Target, large ribosomal subunit protein uL10: MKSSILEQKQSQVAALVERINSAKTIVAFDYLGLSVAAFTKLRNELRKEGCDVAVFKNNIARRAVTDLGMESLAEALVGGKALAFGYTDVIAPARVVYTFAKDNPKVKMSVGIIEGKAATAEEITALATLPSYETLLTQLAAGLLMPLRELAIGLNMISSEQEAA

Starting binder, an 86-residue minibinder: DNLEELRRRRRRLERRIIRLFREIIRGLRRLIELMAMGLEGSMEATELLMRLQELRIELTRAIREFIRVLREIREEEREEERRRNQ

The site is a largely hydrophobic stretch of helical surface running from target Tyr133 to Glu161, together with a neighboring patch around target Val90. The binder lays its second helix along this stretch, with further contacts from its first helix and the connecting loop. All structures and outcomes here, whether gains, losses or no change, are computational predictions, not measurements. Each mutant is made from the baseline, the best design so far, and compared with it. Substitutions are always in the binder.

## Mutant 1: L49I

Leu49, early in the second helix, rests against target Tyr133, Leu136 and Leu137. Isoleucine is favored by the calculation and enters the baseline. It keeps these contacts and adds target Leu140, while the backbone of binder Gly41 gains a hydrogen bond to Tyr133. Moving the side chain's branch point probably improves its fit to this nonpolar patch.

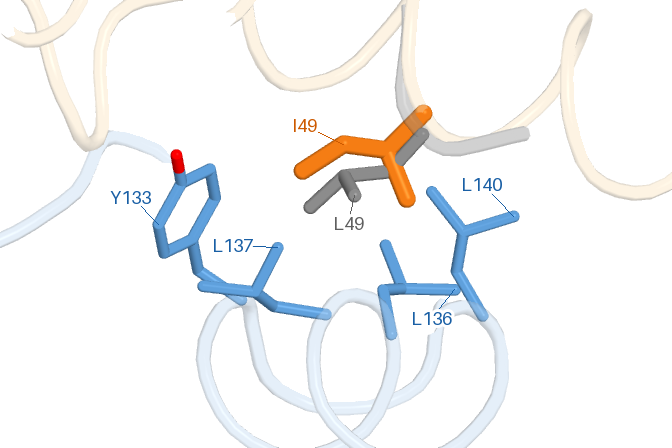
L49I near target Tyr133, Leu136, Leu137 and Leu140, with the old side chain gray, the new one orange and target residues blue. Throughout, dashed lines are the polar contacts of just the one model drawn; the text follows the consensus of the predictions, so the two can differ.

## Mutant 2: G41I + R71N

Gly41, in the loop, hydrogen-bonds through its backbone to target Val90 and Tyr133. Arg71, late in the second helix, touches target Ile158 and forms a salt bridge with Glu161. The result is a large predicted loss, with no reliable binding geometry. Isoleucine may strain the loop, and asparagine cannot preserve the salt bridge; either could be responsible.

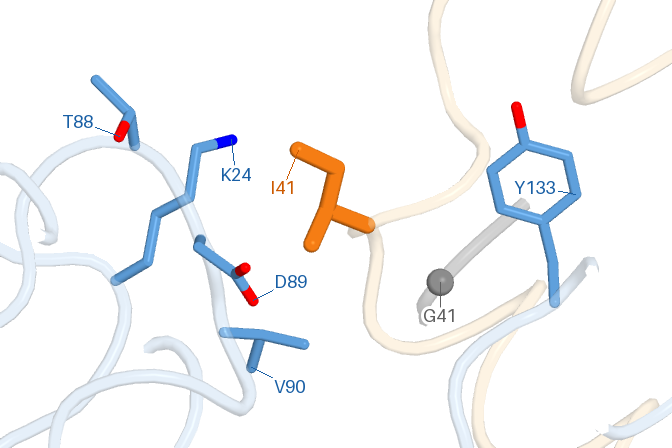
G41I near target Asp89, Val90 and Tyr133.

## Mutant 3: G41R + Q53W

Gly41 changes again, now alongside Gln53, which touches target Leu140 and hydrogen-bonds to the backbone of Gln139. Computed binding goes down sharply, and the binder cannot be placed with confidence. Both substitutions add bulk close to the target, so crowding is plausible at either position.

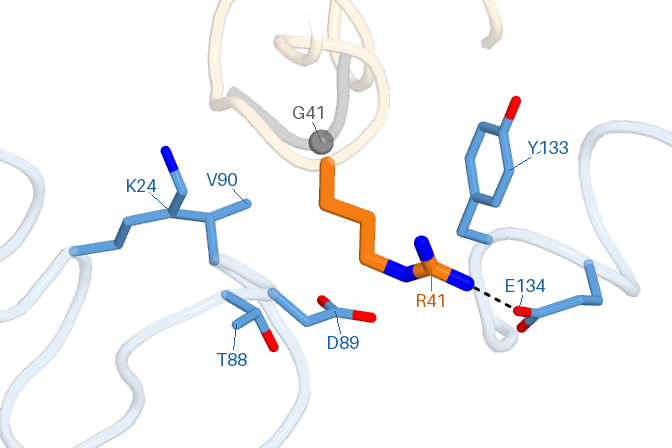
G41R near target Asp89, Val90, Tyr133 and Glu134.

## Mutant 4: F21L + R64A

Phe21, in the first helix, contacts target Leu148, and Arg64, in the second, forms a salt bridge with target Glu150. This pair is disfavored by the calculation. Neither smaller residue holds a steady contact, and binder Ile67 and Arg71 lose touch with target Leu155 and Ile158, respectively. Shorter reach probably contributes.

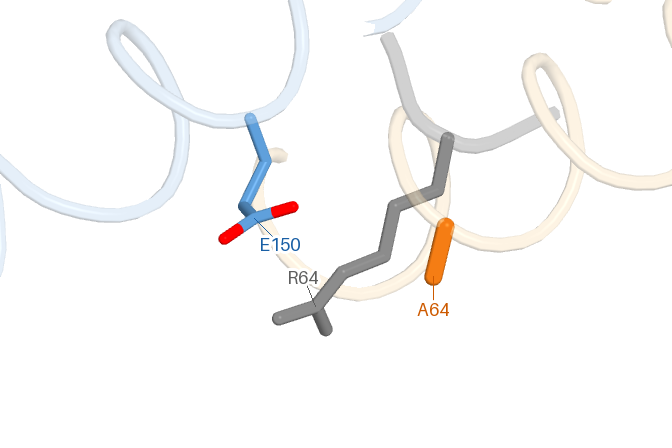
R64A beside target Glu150.

## Mutant 5: L52D + R64Y

Leu52 lies against target Leu140, while Arg64 pairs with target Glu150. Replacing both is predicted to destabilize the complex severely, leaving its arrangement uncertain. Aspartate would put a charge against a hydrophobic surface, a likely penalty, and tyrosine removes the salt bridge.

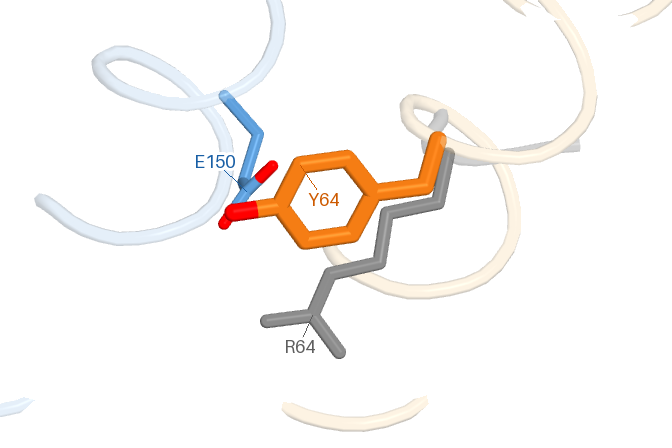
R64Y beside target Glu150, with the mutant laid onto the baseline's pose.

## Mutant 6: G41L + L59W

Gly41 supplies the loop's bond to target Val90, and Leu59, midway along the second helix, touches target Pro147. The calculation strongly disfavors this mutant. Leu41 keeps the Val90 bond and touches target Thr88, Asp89 and Tyr133, while Trp59 spreads onto target Leu144 and Leu148. However, binder Phe21, Leu28 and Ala45 lose their contacts, suggesting that the added bulk displaces existing packing.

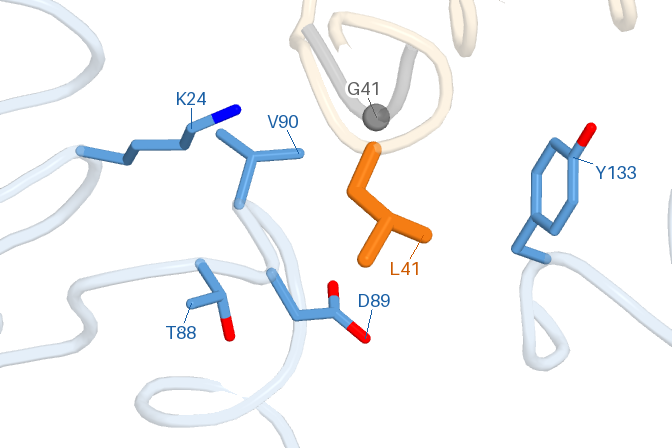
G41L near target Thr88, Asp89, Val90 and Tyr133.

## Mutant 7: M50L + R74L

Met50 sits against target Leu130 and Leu136. Arg74, toward the helix's far end, touches target Glu161 and Gln162 and hydrogen-bonds to the backbone of Ile158 and Glu161. Computed binding goes up, and both substitutions join the baseline. Leu50 keeps the same partners, whereas Leu74 only grazes Ile158 and Gln162. The contacts do not explain the gain, though leucine's lower flexibility may help.

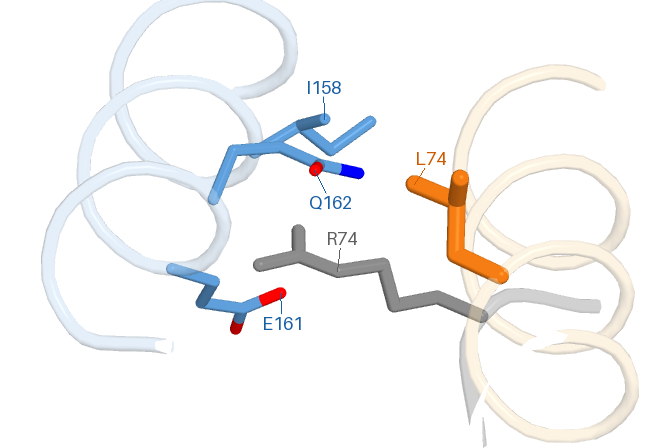
R74L near target Ile158, Glu161 and Gln162.

## Mutant 8: F21L + R64Y

The contacts at stake are again Phe21 with target Leu148 and Arg64 with target Glu150. The outcome is a predicted loss. Leu21 makes no lasting contact, and Tyr64 leans on Glu150 without a salt bridge. Because the modelled binder still docks with tyrosine at 64, L52D is the likelier cause of the collapse in mutant 5.

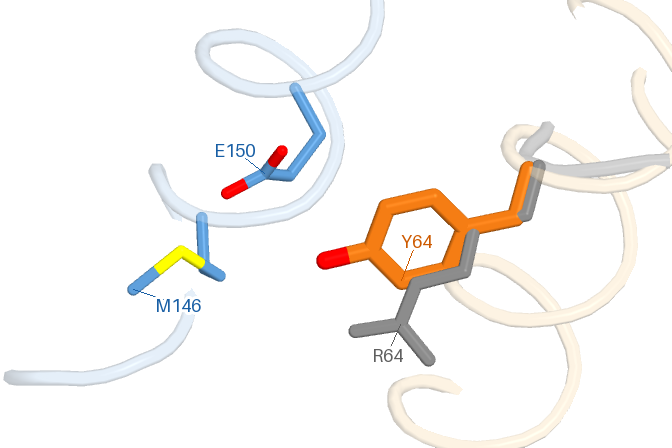
R64Y near target Met146 and Glu150.

## Mutant 9: T46Q + L52V

Thr46, near the start of the second helix, contacts target Ile91, and Leu52 covers target Leu140. Computed binding falls steeply, and no dependable model of the complex emerges. Glutamine may be too long for its niche, or valine too short to cover Leu140.

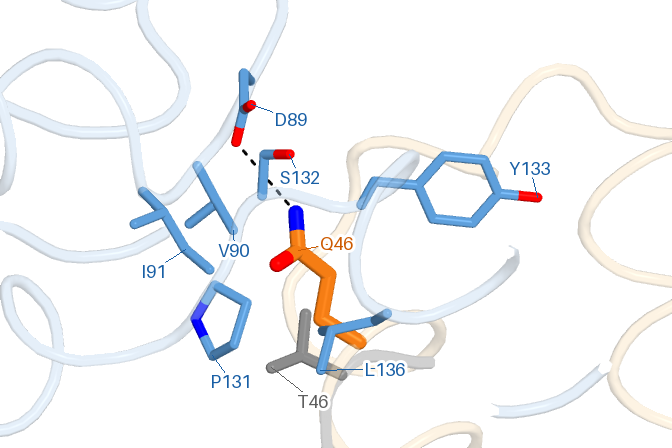
T46Q near target Val90, Ile91, Tyr133 and Leu136.

## Mutant 10: I63V + R64N

Ile63 touches target Pro147, Glu150 and Leu151, next to the Arg64 salt bridge. The prediction is essentially unchanged, so the baseline stays. Val63 loses Pro147 and Asn64 only brushes Glu150, while binder Phe66 picks up Leu151. The salt bridge appears dispensable here, which points toward F21L in mutants 4 and 8 without isolating it.

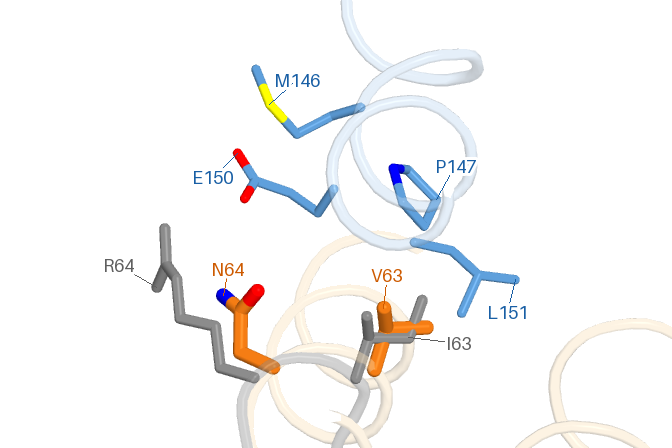
I63V + R64N near target Pro147, Glu150 and Leu151.

## Mutant 11: A45S + R56N

Ala45 rests on target Tyr133, and Arg56, farther along the same helix, on target Gly143 and Leu144. Together the substitutions are predicted to stabilize the complex, and both are carried forward. Ser45 adds a hydrogen bond to Tyr133. Asn56 bonds to the Gly143 backbone and touches Leu144 and Pro147, while binder Gln53 gains a bond to the backbone of target Leu136. Short polar side chains seem well suited to these close approaches, though their individual contributions are unknown.

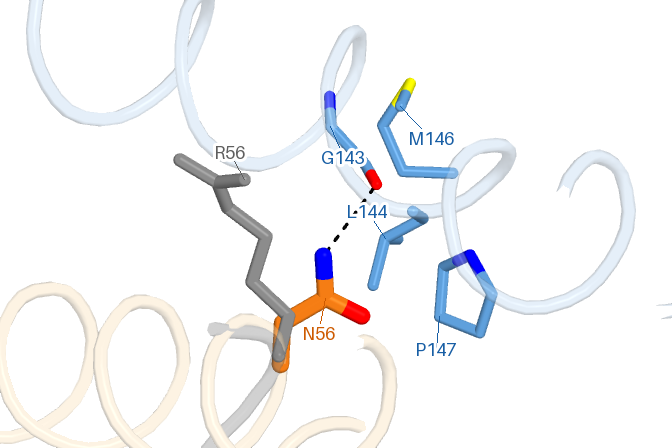
R56N near target Gly143, Leu144 and Pro147.

## Mutant 12: M43G + L74A

Met43 contacts target Val90 and Leu127 and bonds through its backbone to Glu115; Leu74 lightly touches target Ile158 and Gln162. Trimming both is disfavored by the calculation. Gly43 retains the backbone bond but loses the hydrophobic packing, and Ala74 only skims Gln162. The loss at position 43 probably matters more, since Leu74 had little contact to give up.

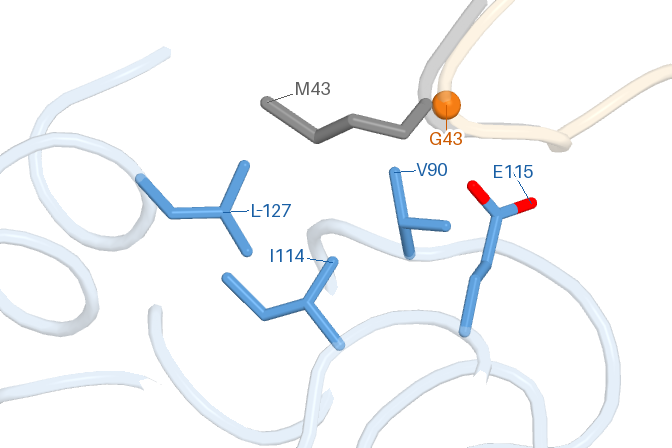
M43G near target Val90, Glu115 and Leu127.

## Mutant 13: L50V + L74V

Leu50 spans target Leu130 and Leu136, while Leu74 sits at the interface's edge. With valine at both, computed binding holds about level and the baseline is retained. Val50 keeps only Leu136, and Val74 meets target Gln162. Both positions apparently tolerate a somewhat smaller hydrophobic residue.

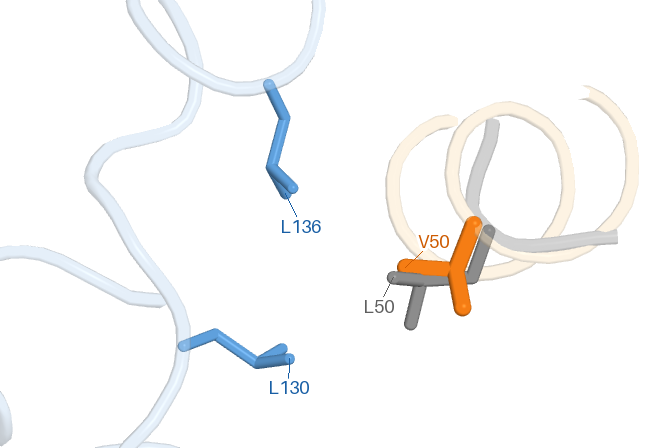
L50V near target Leu130 and Leu136.

## Mutant 14: S45A + N56W

Ser45 and Asn56 hydrogen-bond to target Tyr133 and the Gly143 backbone, respectively. A large predicted loss follows their replacement. Ala45 gives up its bond, and binder Glu40 loses contact with Tyr133. Trp56 still bonds to Gly143 and touches target Leu140 and Leu144, but not Pro147. Since earlier baselines accommodated Ala45 and the flexible Arg56, tryptophan's rigid bulk is the stronger suspect.

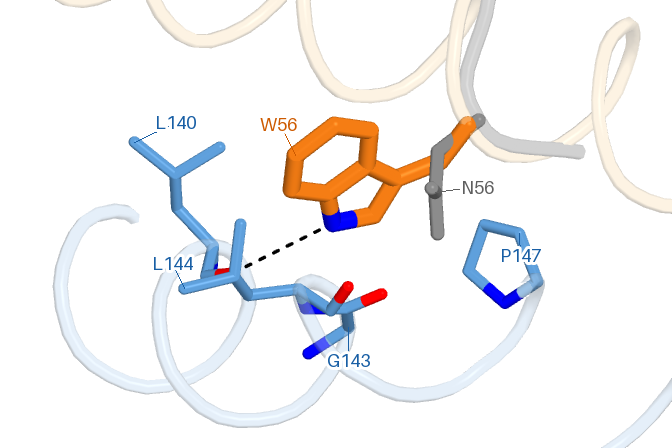
N56W near target Leu140, Gly143, Leu144 and Pro147.

## Mutant 15: T60L

Thr60, in the middle of the second helix, touches target Glu150. Leucine is neutral in the calculation and is not adopted. It also reaches target Met146 and Pro147, so broader contact does not necessarily bring a predicted gain.

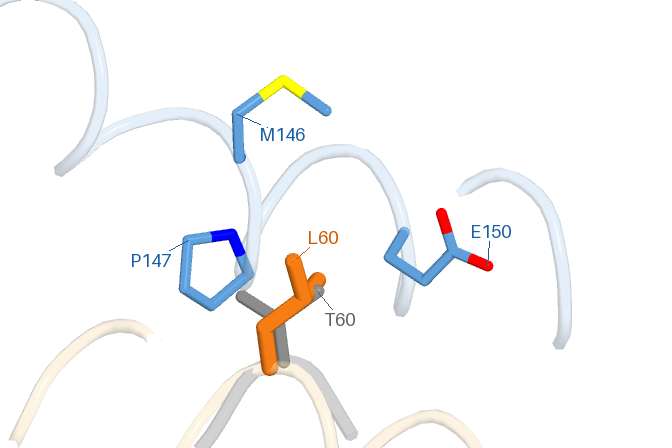
T60L near target Met146, Pro147 and Glu150.

## What the target wants

The best design is mutant 11, which carries A45S + L49I + M50L + R56N + R74L. It has a confidently modelled interface and a large predicted gain over the start.

Final binder: DNLEELRRRRRRLERRIIRLFREIIRGLRRLIELMAMGLEGSMESTELILRLQELNIELTRAIREFIRVLREILEEEREEERRRNQ

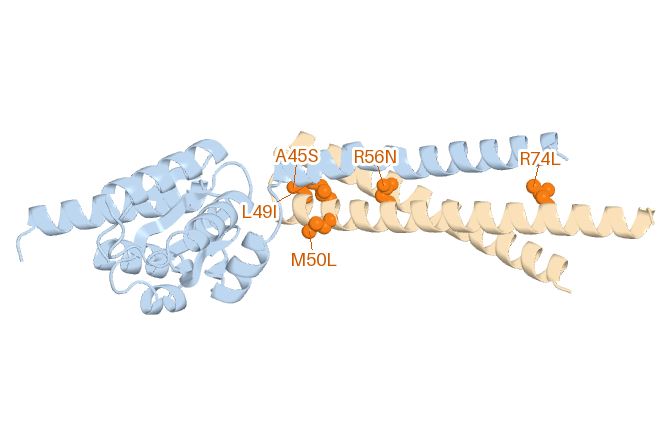
The final complex, with the target pale blue, the binder pale orange and side chains that differ from the start as orange spheres.

The predictions favor medium-sized hydrophobic side chains along the binder's second helix. Met43 covers target Val90 and Leu127, while Ile49, Leu50 and Leu52 cover the patch around target Leu136 and Leu140. Binder Leu59, Ile63, Ile67 and Leu70 continue the packing from target Pro147 to Ile158. Between these hydrophobic residues, Ser45 and Asn56 provide compact hydrogen-bonding groups for target Tyr133 and Gly143.

The calculations also favor keeping binder Gly41, Thr46, Phe21 and the Arg71 salt bridge, although each was changed only in combination. Positions 50, 60, 63, 64 and 74 allow some variation. The predictions, again from paired substitutions, argue against a large side chain at 41, tryptophan at 53, 56 or 59, a charged or shortened residue at 52, and loss of the side chain at 43.